User: An arginine in a loop of my target, a bacterial Lrp/AsnC family transcriptional regulator, meets both backbone and side-chain atoms of a 91-residue minibinder.

Target sequence: MKQSRTDDIIEARMRPGAITRDGLLGADRRKLRDILDADDAAVRRLGLSHAAIAARMRDLRDAGARGLGEPIRVDDTYEIRVDAVRGRLPCPFGHPGLFDKEFTDVLHVRSGERITFSRLNIHLVEAHGFYEGLGAPFRQDPERLARVLGLI

Starting binder: GNKKEAKKIVKKLEKELKKVQKEFFDFLSEKSVVTKDDLPELKKMKKSLNKFIKTVEKLKKVDPEVDELEFFQAMAEWFQNIYNELKAEIR

Here is the predicted structure of the unmutated complex.
Amino acid sequence: MKQSRTDDIIEARMRPGAITRDGLLGADRRKLRDILDADDAAVRRLGLSHAAIAARMRDLRDAGARGLGEPIRVDDTYEIRVDAVRGRLPCPFGHPGLFDKEFTDVLHVRSGERITFSRLNIHLVEAHGFYEGLGAPFRQDPERLARVLGLI
Amino acid sequence: GNKKEAKKIVKKLEKELKKVQKEFFDFLSEKSVVTKDDLPELKKMKKSLNKFIKTVEKLKKVDPEVDELEFFQAMAEWFQNIYNELKAEIR
């Protein structure tokens, strides 16, 4: 789809200093609509949905939260640490709610692969199909994310 | 309206928006919950936001067709919604 004026407004909210220090787009030179379309296509090619990926992210975050900030083993497959920090973030798409700043660090024990995602990441994936821009601190490549999460 | 005046107002809006963004970013970065102790900072944020909103309304009166108007209106609405959510946390 073509970049709309609404997409331009949302993109401006993703720039450094608007809601996060470093922004949500990193070094990605594509327009927001192109980023969204590319990642949606990648997720569909995997036979998945944004909702399924977000649900799995949430499940692992919830499991790891029992560690109260310390790494714990989950299902003998993962070592997960959930780390809450000060502050909250709004949704750049304008979705209601403020999201606690919280990071989930997932190690897949057998493969050694590691991902780190935020509370806001889960919302962005589920509600907006947005995995951040290339080079952003919390950019999630859909295929790698799905693999680490055990969805493929 | 007067395109020269609208351009002047747009530049004023850019400065006012940066102030609103910084104040809201700083507050949100530090606060996981809002209490009565935060009222002075919330009042400061509301004052900055209200000034920005008033200037957006002035731009609309001067040149309702200027390209930048929709952008500033959307940003004003976004920060107003955030402010309302923060204020609602105080009983």
């Amino acid at each position: 789809m073509k970049q709309s004026r609404t997409d331009d407004i949302i993109e401006a909210r993703m720039r450094p200093g608007a809601i996060t220090r470093d922004g949500l787009l990193g070094a990605d030179r594509r327009k927001l609509r192109d980023i969204l379309d590319a990642d949606d296509a990648a997720v569909r090619r995997l036979g998945l949905s944004h909702a399924a990926i977000a649900a799995r992210m949430r499940d692992l975050r919830d499991a790891g939260a029992r560690g109260l900030g310390e790494p714990i083993r989950v299902d003998d497959t993962y070592e997960i640490r959930v780390d809450a920090v000060r502050g909250r973030l709004p949704c750049p798409f304008g979705h209601p709610g403020l999201f606690d700043k919280e990071f989930t660090d997932v190690l897949h024990v057998r493969s050694g692969e590691r991902i780190t995602f935020s509370r806001l990441n889960i919302h962005l994936v589920e509600a907006h199909g947005f995995y951040e821009g290339l080079g952003a601190p919390f950019r999630q490549d859909p295929e790698r994310l799905a693999r680490v999460l055990g969805l493929i | 309206g007067n395109k020269k005046e609208a351009k002047k107002i747009v530049k004023k809006l850019e400065k006012e928006l940066k102030k609103v963004q910084k104040e809201f970013f700083d507050f949100l970065s530090e606060k996981s919950v809002v209490t009565k102790d935060d009222l002075p900072e919330l009042k400061k944020m509301k004052k900055s936001l209200n000034k920005f909103i008033k200037t957006v309304e002035k731009l609309k009166k001067v040149d309702p067709e200027v390209d930048e108007l929709e952008f500033f209106q959307a940003m004003a609405e976004w920060f107003q919604n955030i402010y309302n959510e923060l204020k609602a946390e105080i009983r």

How do they fit together?

Expert: That residue is the target's Arg88, in a loop region with Arg86, Pro90 and Leu98. The site also includes Arg5, Ile9, Ala12 and Arg13 on a helical stretch, and another loop around Ile19. The binder faces them with its first helix, the following loop and its third helix. All structures and binding effects here are computational predictions, not experimental measurements.

User: Round one replaces a residue in the binder's third helix: Trp78→Tyr. What happens?

Expert: The variant is predicted to bind better and becomes the best design so far. Tyrosine keeps tryptophan's packing against the target's Arg13, Ile19 and Pro90, and its hydrogen bond to the Cys91 backbone. It adds packing against Cys91 and Gly94, although binder Ala74 loses a backbone hydrogen bond to Arg13. The smaller ring may fit this loop more closely.

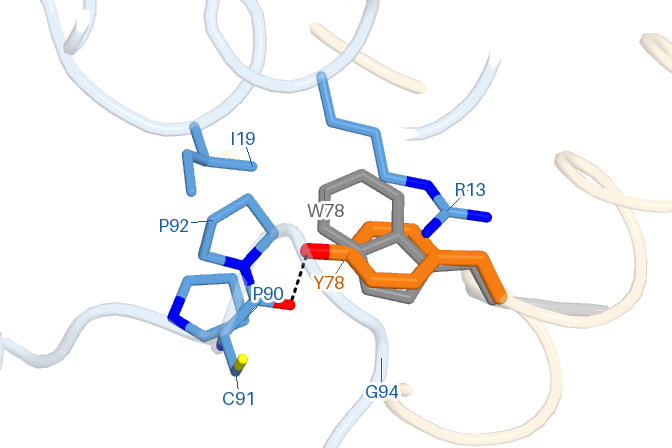
Trp78→Tyr, with the old side chain gray, the new one orange, and target residues including Arg13, Ile19, Pro90, Cys91 and Gly94 blue. These views use one predicted model apiece and draw its polar contacts as dashes; a bond that most other predictions lack is treated as absent in the text.

User: With Tyr78 in place, what about Ser29→Asp in the first helix?

Expert: It is predicted to bind far worse. Serine only grazes the target's Arg86, Gly87, Arg88 and Lys101. Those positive charges might seem to suit aspartate, but the variant has no reliable pose, so contacts cannot explain the result.

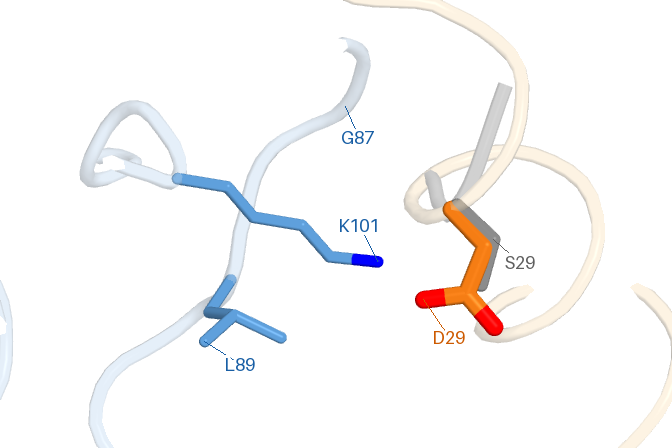
Ser29→Asp, overlaid on the earlier design's pose, with target Gly87, Leu89 and Lys101.

User: And Lys31→Tyr, in the binder's loop?

Expert: This one is predicted to bind worse. Lysine's backbone hydrogen bond to the target's Arg88 disappears, and tyrosine merely brushes Gly87 and Arg88. Binder Glu70 also stops packing against Arg5. The ring may disturb the loop's placement while offering little in return.

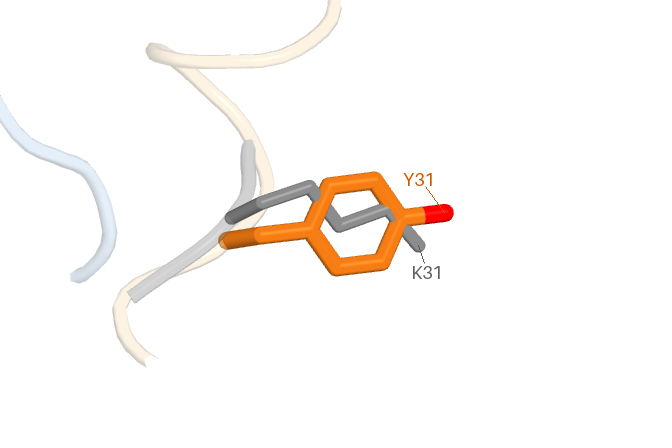
Lys31→Tyr, with no target residue near enough to be drawn.

User: What does Phe71→Asp do in the third helix?

Expert: The prediction is much worse binding. Phenylalanine rests against the target's Ile9 and Ala12. Aspartate still touches Ile9 and forms a salt bridge with Arg5, but loses Ala12, while binder Tyr78 loses its packing against Ile19 and Cys91. A new charge pair apparently cannot make up for hydrophobic coverage.

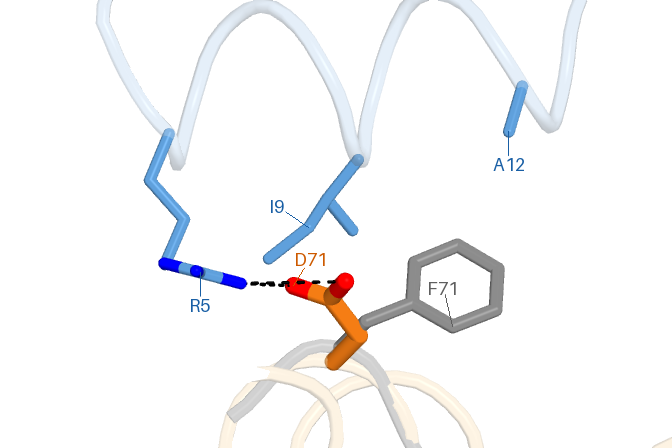
Phe71→Asp beside target Arg5, Ile9 and Ala12.

User: How does Leu28→Lys fare in the first helix?

Expert: It is predicted to bind far worse. Leucine sits against the target's Pro90 and Leu98, and its backbone hydrogen-bonds to that of Arg88. The lysine variant cannot be placed with confidence, so its contacts are unknown. A positive charge plausibly suits neither the nonpolar patch nor the nearby arginine.

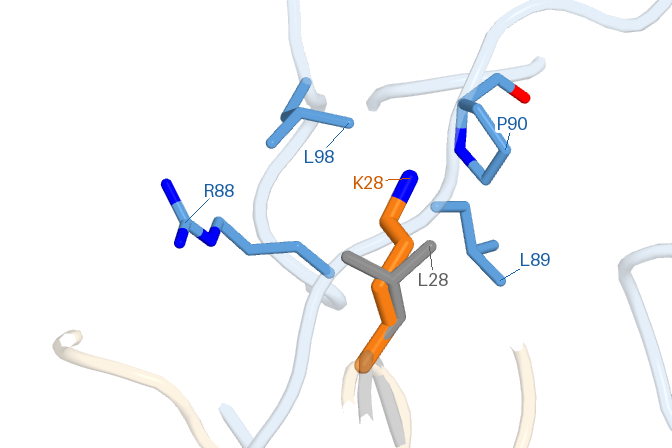
Leu28→Lys, superimposed on the earlier design's pose, with target Arg88, Leu89, Pro90 and Leu98.

User: What about Glu89→Ile, near the binder's C-terminus?

Expert: Much worse binding is predicted. Glutamate forms a salt bridge with the target's Arg88, whereas isoleucine hardly reaches Arg88 or Leu98. Binder Lys31 loses its backbone hydrogen bond to Arg88 too, suggesting that the glutamate helps position the arginine.

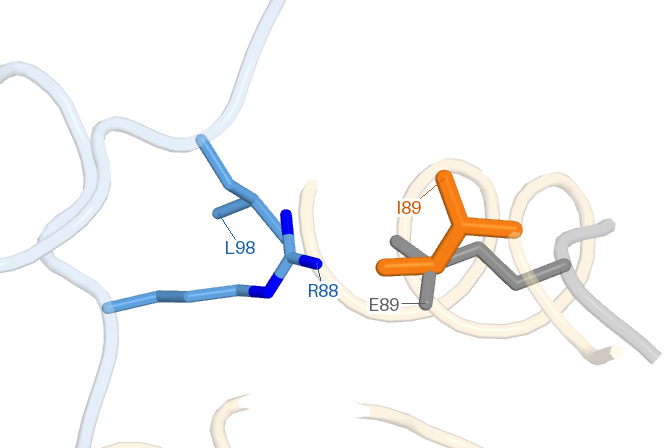
Glu89→Ile near target Arg88 and Leu98.

User: And Glu30→Asp, at the end of the first helix?

Expert: Predicted binding is about the same, so Glu30 stays. Both acids form a salt bridge with the target's Arg86, which seems to tolerate the shorter reach. Binder Ser32 loses a backbone hydrogen bond to Arg88, with no evident net cost.

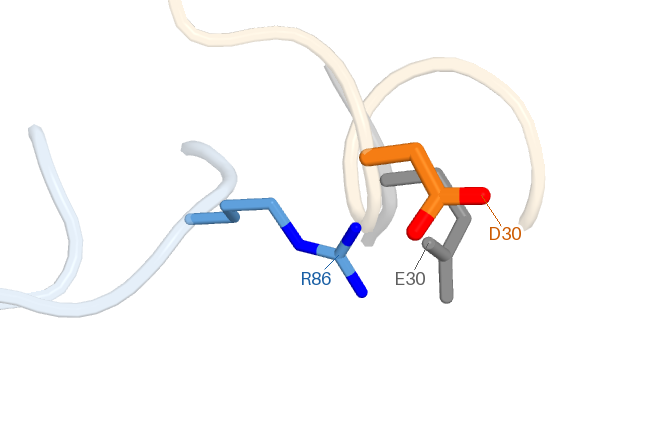
Glu30→Asp beside target Arg86.

User: What follows from Glu89→Lys?

Expert: The design is predicted to bind far worse. In place of the salt bridge, a positive charge now lies close to the target's Arg88 and probably repels it. Binder Lys31 again loses its backbone hydrogen bond to that arginine.

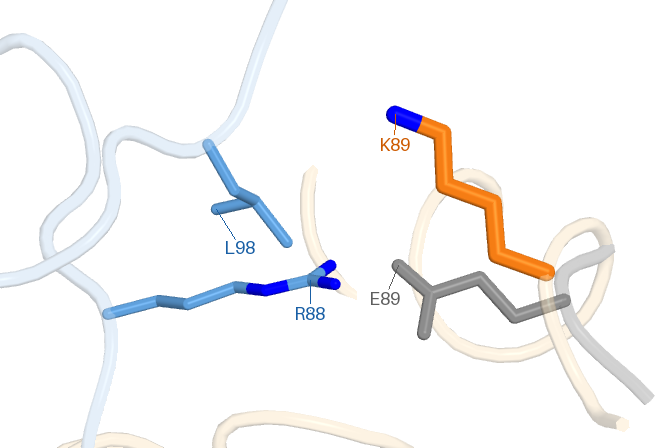
Glu89→Lys near target Arg88 and Leu98.

User: How about Tyr78→Gln?

Expert: That replacement is predicted to bind much worse. Glutamine hydrogen-bonds to the target's Arg13 and the backbones of Cys91 and His95, and still touches Gly94, but the ring's packing against Arg13, Ile19, Pro90 and Cys91 is gone. The interface shifts: binder Glu14 and Gln21 gain contacts with Arg5 and Arg13 respectively, while Glu30, Lys31 and Ser32 lose bonds to Arg86 or Arg88. Since tryptophan and tyrosine both do better, aromatic packing seems to matter more here than extra hydrogen bonds.

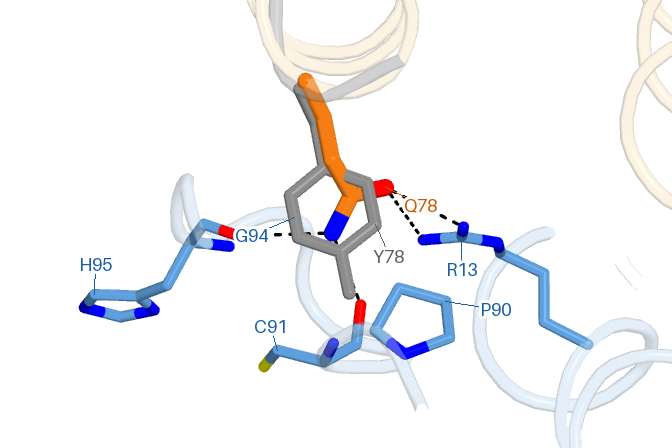
Tyr78→Gln, with the old binder overlaid on the new pose, among target Arg13, Pro90, Cys91, Gly94 and His95.

User: What does Val33→Gln do in the binder's loop?

Expert: It makes little difference to predicted binding, and Val33 is kept. Either side chain only skims the target's Arg88, so the position appears peripheral. Binder Glu70 loses its packing against Arg5 here as well, so that loss alone need not be costly.

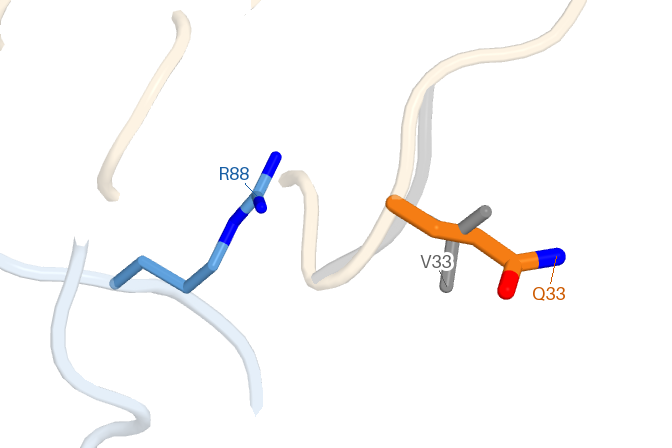
Val33→Gln near target Arg88.

User: And Lys31→Pro?

Expert: It is predicted to bind worse. Proline makes only slight contact with the target's Arg86, and the backbone hydrogen bond to Arg88 is lost. So is binder Ser32's hydrogen bond to the Gly87 backbone. Like tyrosine, proline may unsettle the loop geometry that these bonds require.

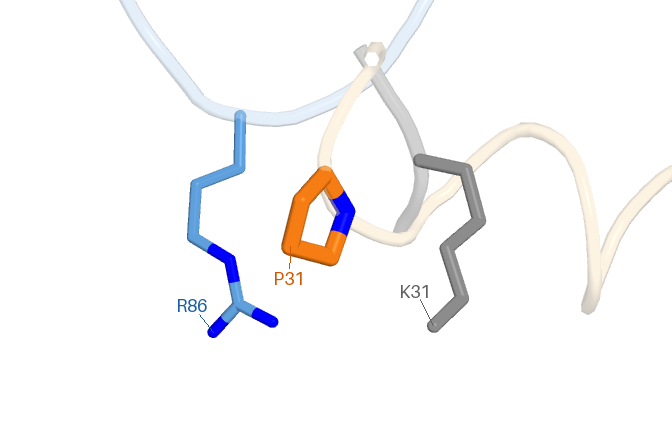
Lys31→Pro near target Arg86.

User: How does Glu89→Gln compare?

Expert: Binding is predicted to be worse, though the drop is smaller than with isoleucine or lysine. Glutamine retains a hydrogen bond to the target's Arg88 but lacks the charge for a salt bridge. Elsewhere in the binder, Glu85 gains packing against Gly97, Ser32 loses its backbone bond to Arg88, and Phe71 loses contact with Ile9. The series suggests that hydrogen bonding helps here and a negative charge helps more.

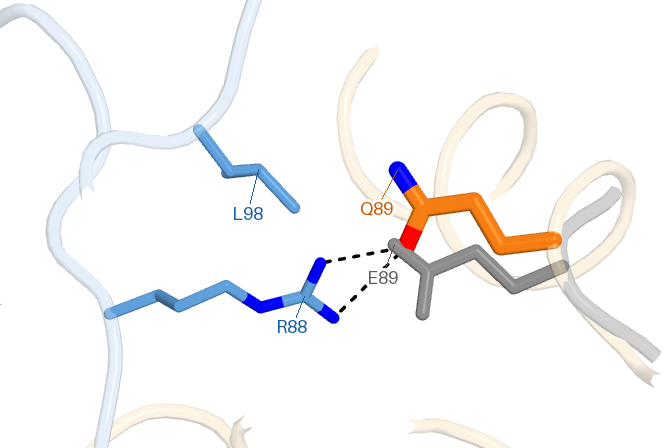
Glu89→Gln with target Arg88 and Leu98.

User: What about Glu70→Asp, in the third helix?

Expert: Predicted binding is essentially unchanged, and Glu70 remains. Both residues lie against the target's Arg5 and form a salt bridge with it. Arginine's long, flexible side chain can probably accommodate either length.

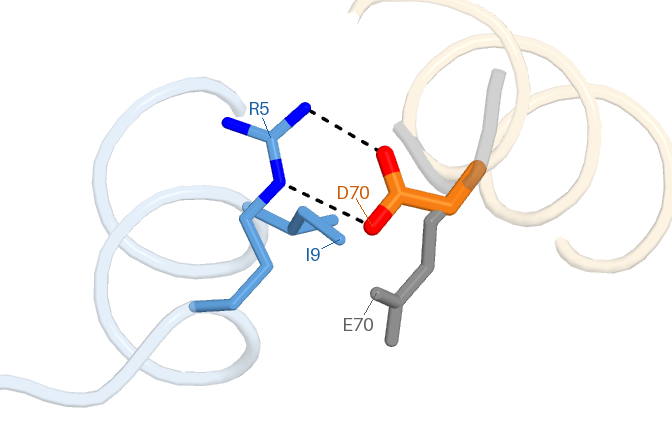
Glu70→Asp beside target Arg5 and Ile9.

User: And Met75→Gln, further along that helix?

Expert: This variant is predicted to bind better, so it takes over as the best design so far. Methionine simply packs against the target's Arg13. Glutamine preserves that contact and adds hydrogen bonds to Arg13 and the Ile9 backbone, while binder Gln21 gains packing against Ala18. An amide of similar length seems to serve polar groups that methionine leaves unpaired.

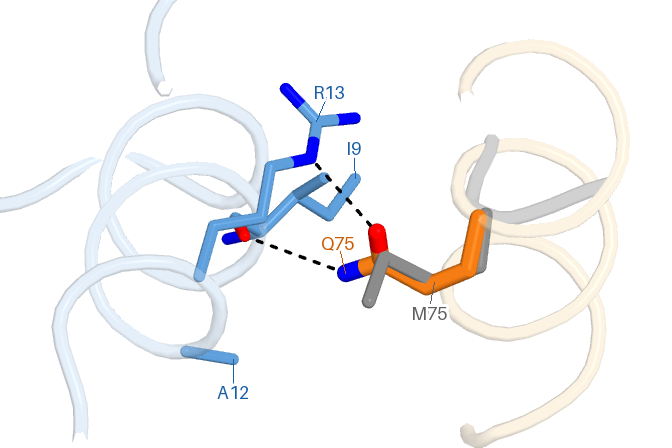
Met75→Gln with target Ile9, Ala12 and Arg13.

User: With Tyr78 and Gln75 in place, what does Phe25→Leu do in the first helix?

Expert: It is predicted to bind better and is carried forward. Phenylalanine lies against the target's Ile19, Thr20 and Arg21. Leucine keeps Ile19 and Thr20 but trades Arg21 for Gly17. The smaller hydrophobic group may sit more comfortably on this loop, though the contacts alone do not settle why.

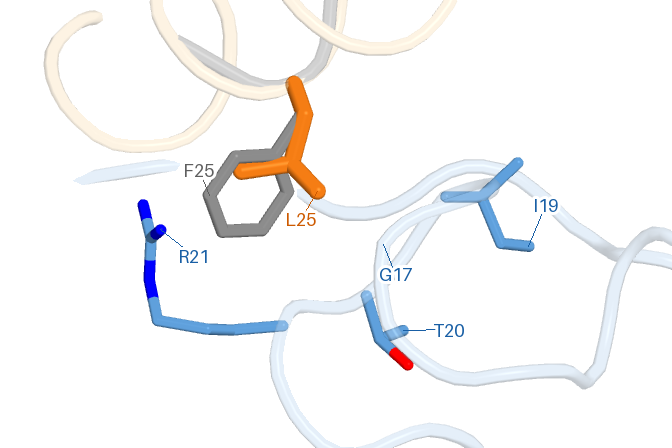
Phe25→Leu with target Gly17, Ile19, Thr20 and Arg21.

User: Which design comes out best overall?

Expert: The one combining Trp78→Tyr, Met75→Gln and Phe25→Leu. It is predicted to bind far better than the starting binder, and its interface is modelled with confidence.

Final binder: GNKKEAKKIVKKLEKELKKVQKEFLDFLSEKSVVTKDDLPELKKMKKSLNKFIKTVEKLKKVDPEVDELEFFQAQAEYFQNIYNELKAEIR

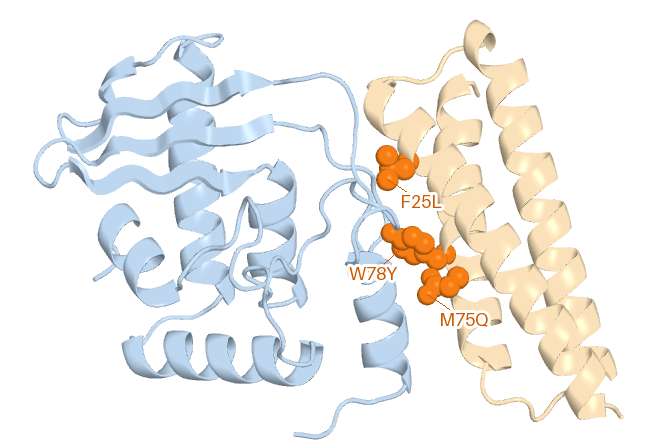
The final complex, with the target pale blue, the binder pale orange and the side chains that differ from the start as orange spheres.

User: What does this target want from a binder?

Expert: The predictions favor acidic partners for its arginines, especially binder Glu89 opposite Arg88. Glutamate and aspartate do about equally well at binder position 30, facing Arg86, and at position 70, facing Arg5.

They also favor hydrophobic cover from the binder: Leu28 on the target's Pro90 and Leu98, Phe71 on Ile9 and Ala12, and Leu25 on Ile19 and Thr20. Binder position 78 does best with tyrosine, which combines ring packing with a hydrogen bond to the Cys91 backbone. Position 75 prefers glutamine to methionine beside Arg13. The binder's Lys31 and Ser32 supply hydrogen bonds to the target's Gly87–Arg88 segment.

In the binder, the predictions argue against lysine at 28, aspartate at 29 or 71, tyrosine or proline at 31, glutamine at 78, and neutralizing or reversing the charge at 89. Even on this arginine-rich surface, they favor polar contacts that preserve packing over those that displace it.